# Mutational analysis of a nanobody interface with PchR

The site on the regulatory protein PchR from Prevotella sp. poses a problem of mixed chemistry. Its helices and loops place nonpolar isoleucine, proline and alanine side chains beside glutamates, a lysine and a glutamine. A binder has to cover the greasy parts while leaving the polar groups either in water or with suitable partners. Every structure, contact and outcome here is a computed prediction rather than a laboratory measurement.

Target sequence: MELEKQDEKHLYDLNIQDIQTIYKIKEQILEHPEIPPIIKELAVCATMSPSKLKRLFKQIFGNPIFNYCQEFRMKEAARLLKEEKLSVSDVGYQLGFTNLSHFSRVFQEHIGMKPKQYSQS

Starting nanobody (VHH, 119 residues): EVQLLESGGGLVQPGGSLRLSCAASGRTFKIYSMAWFRQAPGKERELVSEISFVGNINYADSVKGRFTISRDNSKNTLYLQMNSLKPEDTAVYYCNARLLRGGRTFDYWGQGTLVTVSS

This is the structural model for those sequences.
């Protein structure tokens, strides 16, 4: 019996329906990674309060919804640059960035190098 | 994007039954709210029934108790069981997949299947 598992709120708040719903919410977010998630909208879809949605998502996937989505967008950016050979600007805009300097900074934070450098490596 | 193809329409006598199917392809079916709409000649398209991706079901009053919506996510298929059919049920029936993201509604529609209820 672990102390983290004995954090009874975690164990008693989860049921099969809620877990399945959170996985479906993740899939819905990843269907359109270029569109930032809106917590209130997702909560209505999930038939949950916003606070419950955020808590369960972080509990199940280990990251807040926005961070999870951002990590996925940067992995997809890396794939597009390397495998599809798209330009840095095309990738940034395709993933919903309106500011390419911001895109480059976020990409470097997640991937470890700038997008142009990554595409050439 | 999701592509939808309806089937199962036809000619049936009043009191009869039909089962409509809507096959989905191209995207993850399970994340969409699904619905059947219908449009009779000269009328506006109207909601018949819907089933959300979490399983919440609604019916139009005119079909409640006679129609049953269901979805099979493993087969990417939406169904409409229509019993006790009436002449006023005559319409083209459309499958709809809906996703709400970023304050926008993303709608995908099939081409429709004709149901004619006539003696």
């Amino acid at each position: 019996m672990e102390l983290e598992k004995q954090d009874e709120k975690h164990l008693y708040d989860l049921n099969i329906q809620d877990i399945q719903t959170i996985y479906k919410i993740k899939e819905q977010i990843l269907e359109h990674p270029e569109i930032p998630p809106i917590i209130k909208e997702l909560a209505v879809c999930a038939t949950m309060s916003p606070s419950k949605l955020k808590r369960l998502f972080k509990q199940i996937f280990g990251n807040p919804i926005f961070n999870y989505c951002q990590e996925f967008r940067m992995k997809e950016a890396a794939r597009l640059l390397k495998e599809e050979k798209l330009s840095v600007s095309d990738v940034g805009y395709q993933l919903g960035f309106t500011n390419l300097s911001h895109f480059s900074r976020v990409f470097q934070e997640h991937i470890g190098m700038k997008p142009k450098q990554y595409s050439q490596s | 994007e999701v592509q939808l193809l309806e089937s199962g329409g036809g000619l049936v006598q009043p009191g009869g039954s039909l089962r409509l199917s809507c096959a989905a392809s191209g995207r993850t079916f399970k994340i969409y709210s699904m619905a059947w709409f219908r449009q009779a000649p000269g009328k506006e398209r109207e909601l018949v029934s819907e089933i959300s991706f979490v399983g919440n079901i609604n019916y139009a009053d005119s079909v409640k108790g006679r129609f049953t919506i269901s979805r099979d996510n493993s087969k990417n298929t939406l169904y409409l069981q229509m019993n006790s059919l009436k002449p006023e049920d005559t319409a083209v029936y459309y499958c709809n997949a809906r996703l709400l993201r970023g304050g926008r509604t993303f709608d995908y529609w099939g081409q429709g299947t004709l149901v004619t209820v006539s003696s």

Residues are numbered sequentially along each chain, not by an antibody scheme. At the start, the nanobody's CDR1 loop lies against target Glu27, Gln28 and Glu31, and CDR2 covers target Thr21, Lys24, Ile25, Cys45 and Ala46. CDR3 reaches target Gln28, Ile29, His32, Ile35 and Glu41. Each mutant is made from, and compared with, the parent sequence, meaning the best design up to that point.

## 1. Val54→Trp

The CDR2 mutation Val54→Trp scores far below the parent sequence. Binder Val54 rests against target Thr21 and Ala46, whereas the tryptophan mutant has no reliable predicted placement. A large indole probably fits poorly where a compact, branched side chain sits.

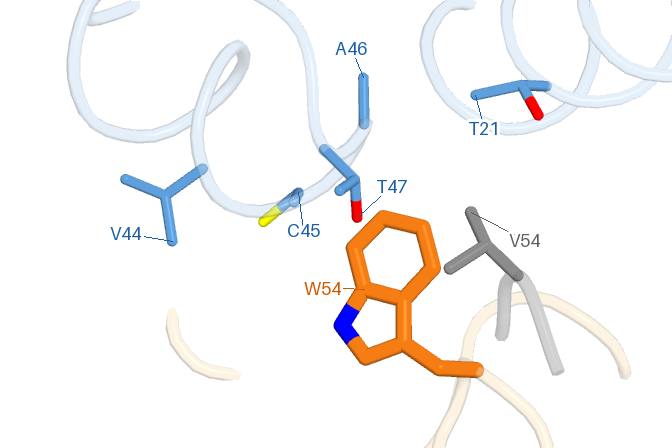
Val54→Trp near target Thr21, Cys45, Ala46 and Thr47, with the old side chain in gray, the new one in orange and target residues in blue. Here and below, any dashes link polar atoms that lie close in one sampled model; the description keeps to bonds found in a majority of the models.

## 2. Tyr32→Val

With Tyr32→Val in CDR1, the design scores far below the parent sequence. Binder Tyr32 forms a hydrogen bond with target Glu31, and its replacement leaves the modelled complex uncertain. Valine has neither the hydroxyl nor the aromatic ring, and either loss could matter.

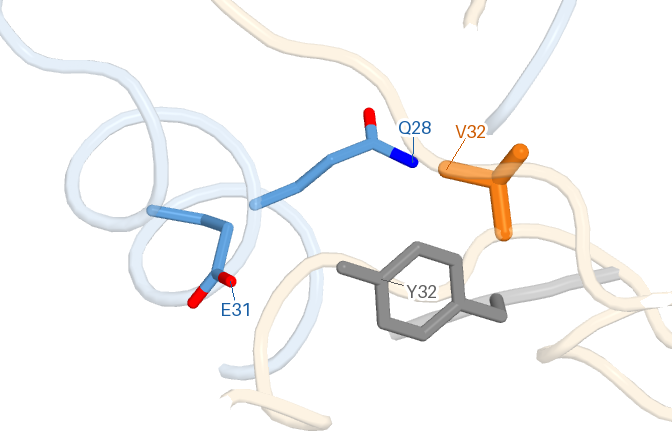
Tyr32→Val laid onto the parent's pose, beside target Gln28 and Glu31.

## 3. Tyr32→Lys/Leu100→Pro

The double mutant Tyr32→Lys/Leu100→Pro scores far below the parent sequence. In the parent, binder Tyr32 hydrogen-bonds to target Glu31 and binder Leu100 leans on target Glu41. Neither replacement can be located with confidence. Lysine could in principle pair with a glutamate but lacks the ring, while proline restricts the CDR3 backbone. Their effects cannot be separated.

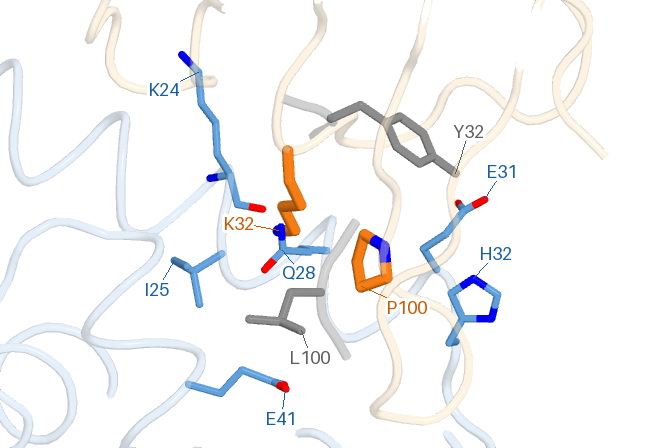
Tyr32→Lys/Leu100→Pro superposed on the parent's pose, with target Gln28, Glu31, His32 and Glu41.

## 4. Leu99→Ile

Leu99→Ile, in CDR3, scores far above the parent sequence and is carried forward. Both side chains lie against target Gln28, so the changes in contact occur elsewhere. Binder Ile31 gains packing against target Lys24 and gives up target Glu31, while binder Leu100 now reaches target Cys45.

Isoleucine has the same size as leucine but branches closer to the backbone. This may favor a loop conformation that seats the neighboring residues better, although the contact at position 99 does not itself explain so large a gain.

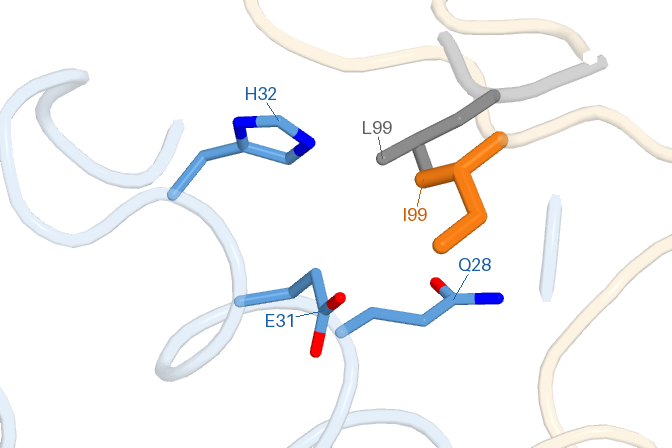
Leu99→Ile beside target Gln28, Glu31 and His32.

## 5. Gly103→Arg/Phe106→Thr

Together, Gly103→Arg/Phe106→Thr score far below the parent sequence, which now contains Ile99. The backbone of binder Gly103 hydrogen-bonds to target Glu41, and binder Phe106 covers target His32 and Ile35. The mutant yields no dependable docking geometry. Arginine may distort the loop despite its complementary charge, or threonine may be too small to replace the aromatic surface.

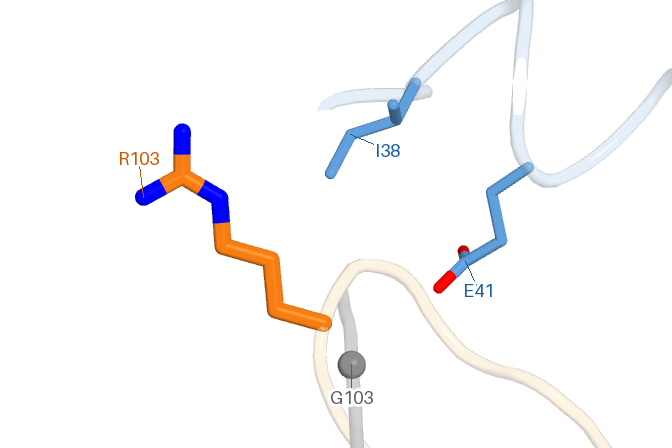
Gly103→Arg laid onto the parent's pose, near target Ile38 and Glu41.

## 6. Tyr32→Arg/Gly102→Leu

The Tyr32→Arg/Gly102→Leu mutant scores far below the parent sequence. In this parent, binder Tyr32 only grazes target Glu31, while the backbone of binder Gly102 hydrogen-bonds to target Glu41. The mutant's own contacts are unresolved. Leucine may disfavor a backbone shape open to glycine, and the tyrosine ring may support the binder's loops even with little target contact. Either mutation could be responsible.

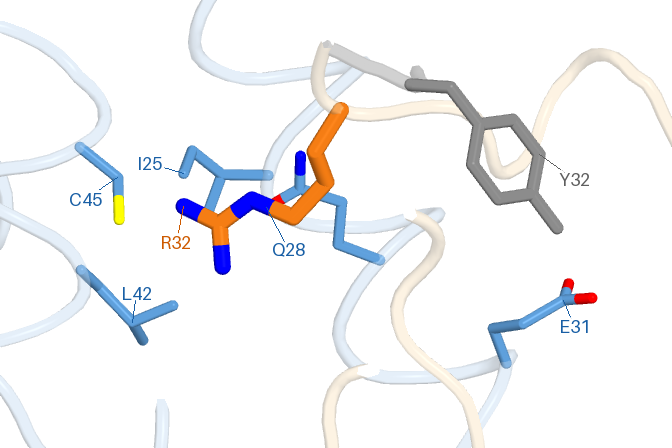
Tyr32→Arg superposed on the parent's pose, with target Ile25, Gln28, Glu31, Leu42 and Cys45.

## 7. Val54→Ser

Val54→Ser gives a design that scores far below the parent sequence. The packing of binder Val54 against target Thr21 and Ala46 gives way to a poorly defined complex. Serine is smaller and polar, and presumably covers this patch inadequately. Taken with the tryptophan result, this suggests that the position needs a nonpolar side chain of about valine's size.

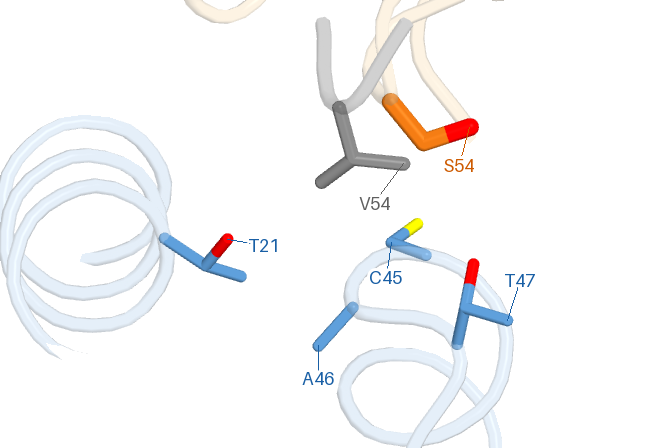
Val54→Ser among target Thr21, Cys45, Ala46 and Thr47.

## 8. Leu100→Ile/Arg101→Leu

The CDR3 pair Leu100→Ile/Arg101→Leu scores above the parent sequence, and both mutations join Ile99 in the new parent. Binder Ile100 keeps the leucine's contacts with target Glu41 and Cys45. Binder Arg101 hydrogen-bonds to the backbone of target Gln28, Ile29, His32 and Ile35. Leucine gives up those bonds, retains the packing against target Ile29 and Ile35, and adds target Pro37. Binder Arg104 also comes to rest on target Ile35.

A plausible reading is that leucine suits these nonpolar neighbors and avoids the cost of removing a charge from water. Neither mutation is tested alone, so the gain belongs to the pair.

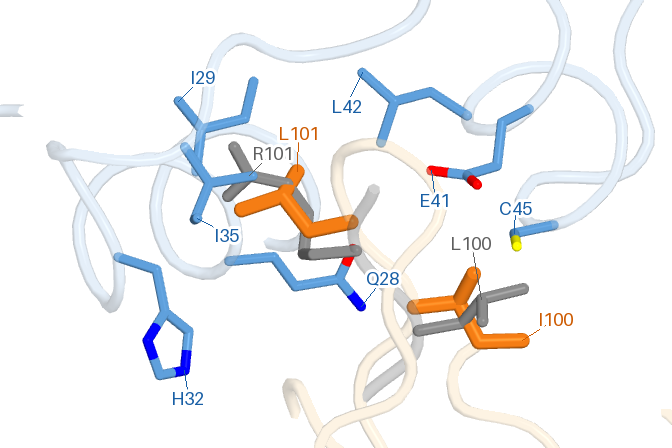
Leu100→Ile/Arg101→Leu with target Ile29, His32, Ile35, Glu41 and Cys45.

## 9. Asn56→Tyr

In CDR2, Asn56→Tyr scores far below the updated parent sequence. Binder Asn56 hydrogen-bonds to target Thr47 in the parent, but no trustworthy arrangement emerges with tyrosine. Its hydroxyl lies much farther from the backbone than the asparagine amide does, so it probably cannot reproduce that bond.

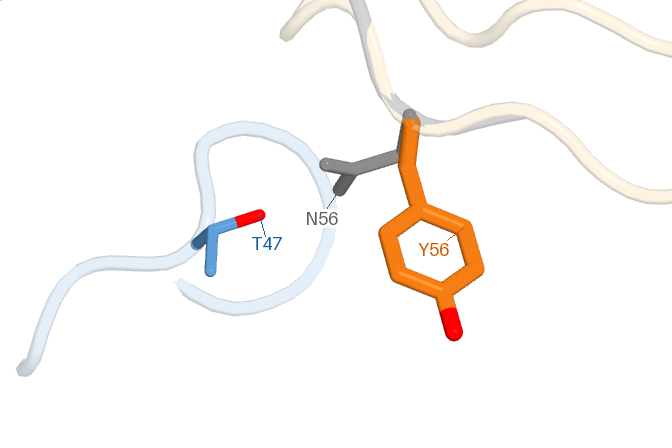
Asn56→Tyr laid onto the parent's pose, next to target Thr47.

## 10. Arg27→Val/Leu101→Ile

Carrying Arg27→Val/Leu101→Ile, the nanobody scores far below the parent sequence. Binder Arg27, which forms a salt bridge with target Glu31 in the starting design, makes only marginal contact with it in this parent. Binder Leu101 nestles against target Ile29, Ile35 and Pro37. The mutant's position on the target is uncertain. Isoleucine's earlier branch may fit that patch poorly, but the loss of arginine near an acidic surface could also contribute.

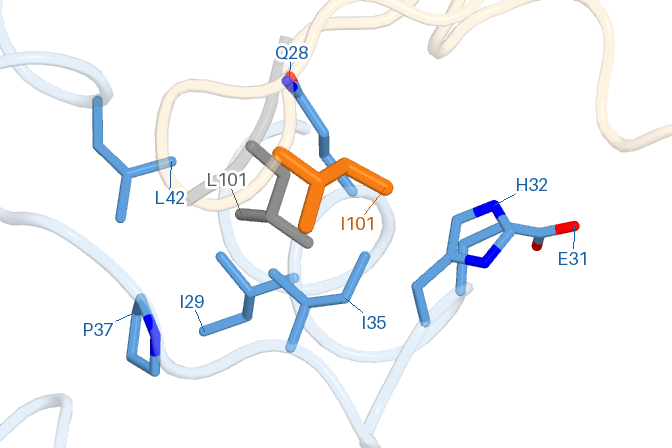
Leu101→Ile among target Ile29, His32, Ile35, Pro37 and Leu42.

## 11. Lys30→Arg

The CDR1 mutation Lys30→Arg scores far below the parent sequence. Binder Lys30 lies along target Lys24, whereas arginine forms a salt bridge with target Glu27. Elsewhere, binder Leu101 loses its contact with target Pro37. The new ion pair apparently fails to compensate for the lost packing, which illustrates why an attractive local contact must be judged with the whole interface.

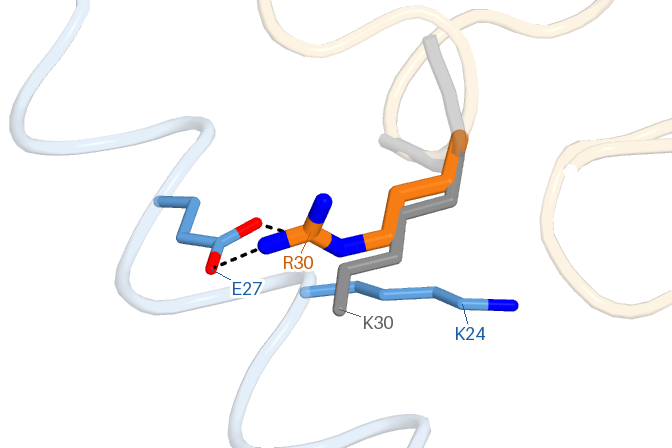
Lys30→Arg beside target Lys24 and Glu27.

## 12. Gly103→Leu/Arg104→Asn

Gly103→Leu/Arg104→Asn scores far below the parent sequence. In the parent, binder Gly103 makes a backbone hydrogen bond to target Glu41 and binder Arg104 lies over target Ile35. No contacts can be assigned reliably to the replacements. As in mutant 5, losing glycine may strain the loop, although the shorter reach of asparagine is also a possible cause.

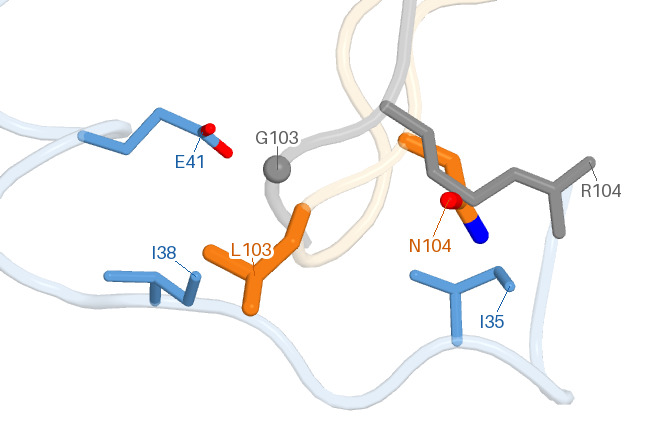
Gly103→Leu/Arg104→Asn superposed on the parent's pose, with target Ile35, Ile38 and Glu41.

## 13. Gly102→Ile

The single mutation Gly102→Ile scores far below the parent sequence. Binder Gly102 bonds through its backbone to target Glu41, and with isoleucine the prediction settles on no convincing complex. Unlike mutant 6, this one isolates the position. A bulky side chain probably prevents the close approach or backbone angles that the hydrogen bond requires.

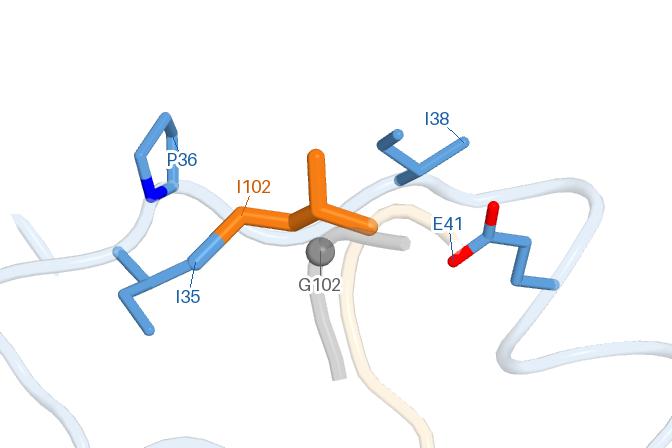
Gly102→Ile near target Ile35, Pro36, Ile38 and Glu41.

## 14. Lys30→Leu

With Lys30→Leu, the design scores far below the parent sequence. Binder Lys30 touches target Lys24, but leucine finds no consistent partner and the nanobody shifts on the target. Binder Val54, Ile99 and Leu101 lose contact with target Ala46, Gln28 and Ile35, respectively. Both replacements of Lys30 therefore disturb packing in other loops, suggesting that this lysine helps set the binder's orientation.

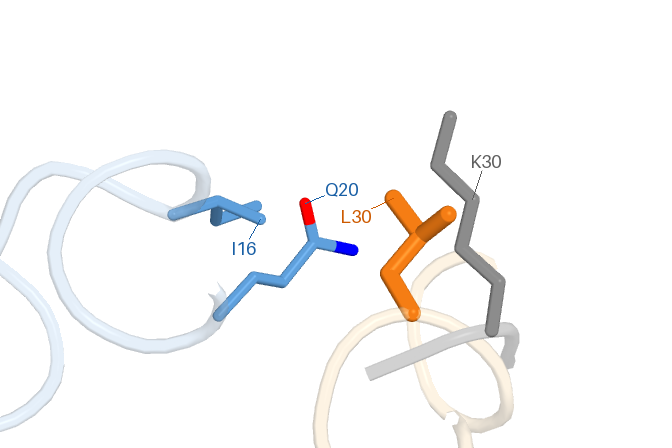
Lys30→Leu with the parent binder laid onto the mutant's pose, near target Ile16 and Gln20.

## 15. Asn56→Ser

The Asn56→Ser mutant scores far below the parent sequence. Binder Asn56 hydrogen-bonds to target Thr47, while the serine version cannot be placed with any certainty. Serine can form hydrogen bonds but may fall short of this partner. Alongside the tyrosine result, this points to a need for the amide's particular length and geometry.

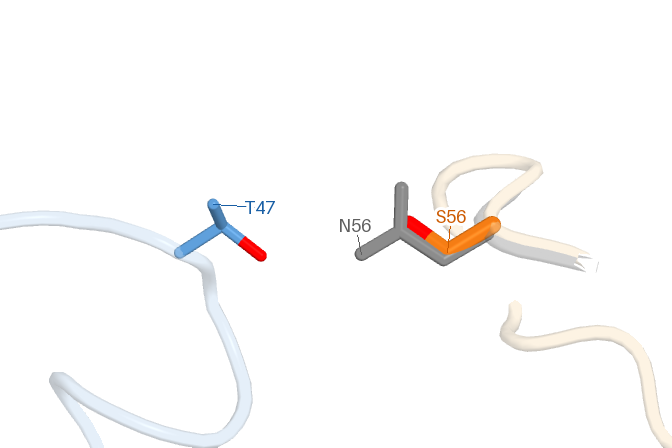
Asn56→Ser laid onto the parent's pose, beside target Thr47.

## 16. Arg27→Tyr/Val54→Gln

In combination, Arg27→Tyr/Val54→Gln score far below the parent sequence. Binder Arg27 merely brushes target Glu31, and binder Val54 sits against target Thr21 and Ala46. The mutant's interface is not reliably defined. A longer, polar glutamine conflicts with the preference inferred at position 54, although an effect of the tyrosine cannot be excluded.

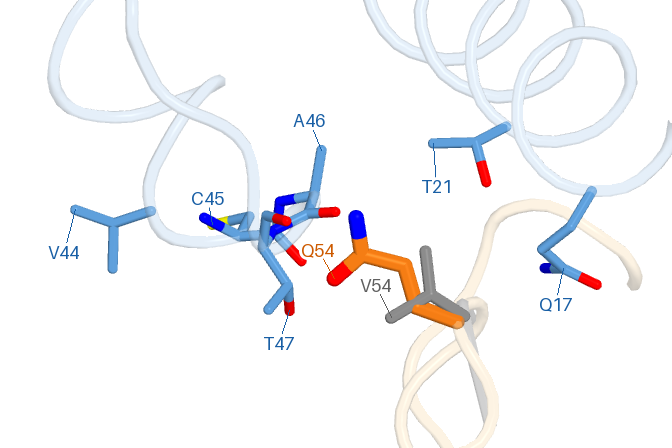
Val54→Gln superposed on the parent's pose, with target Gln17, Thr21, Cys45 and Ala46.

## Final design and interface preferences

The best design is mutant 8, which differs from the start by Leu99→Ile/Leu100→Ile/Arg101→Leu. It scores far above the starting nanobody, and its interface is predicted with confidence.

Final sequence: EVQLLESGGGLVQPGGSLRLSCAASGRTFKIYSMAWFRQAPGKERELVSEISFVGNINYADSVKGRFTISRDNSKNTLYLQMNSLKPEDTAVYYCNARIILGGRTFDYWGQGTLVTVSS

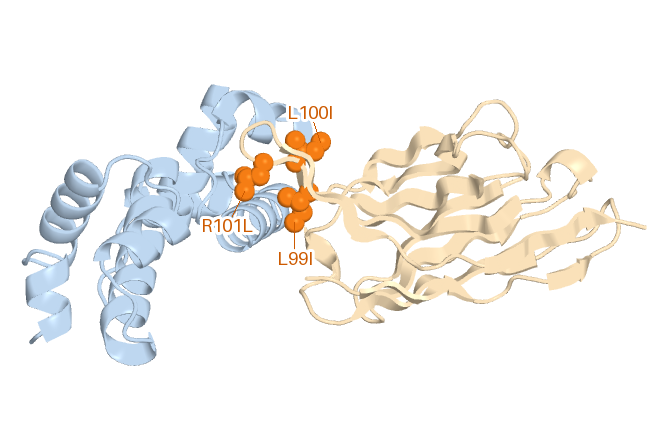
The whole final complex, with the target in pale blue, the binder in pale orange and the side chains that differ from the start as orange spheres.

The predictions favor closely fitted nonpolar side chains across this site. In CDR3, these are Ile99 against target Gln28, Ile100 against target Glu41 and Cys45, and Leu101 against target Ile29, Ile35 and Pro37. The gain from the latter two is established only as a pair. In CDR2, compact Val54 is preferred over larger or polar residues at target Thr21 and Ala46.

Binder Ile31 and Phe53, neither of which is varied, add packing around target Lys24 and Gln28 together with backbone hydrogen bonds. Binder Arg104 and Phe106 cover target Ile35, with Phe106 also on target His32, but each is changed only in a double mutant.

The favored polar contacts appear to depend on geometry. Binder Gly102 and Gly103 present their backbone to target Glu41, binder Asn56 offers an amide to target Thr47, and binder Lys30 lies along target Lys24. The predictions also favor keeping binder Tyr32, despite its slight direct contact. They argue against bulky residues at the CDR3 glycines, against longer or shorter side chains at binder positions 54 and 56, and against gaining a salt bridge at the expense of nonpolar packing.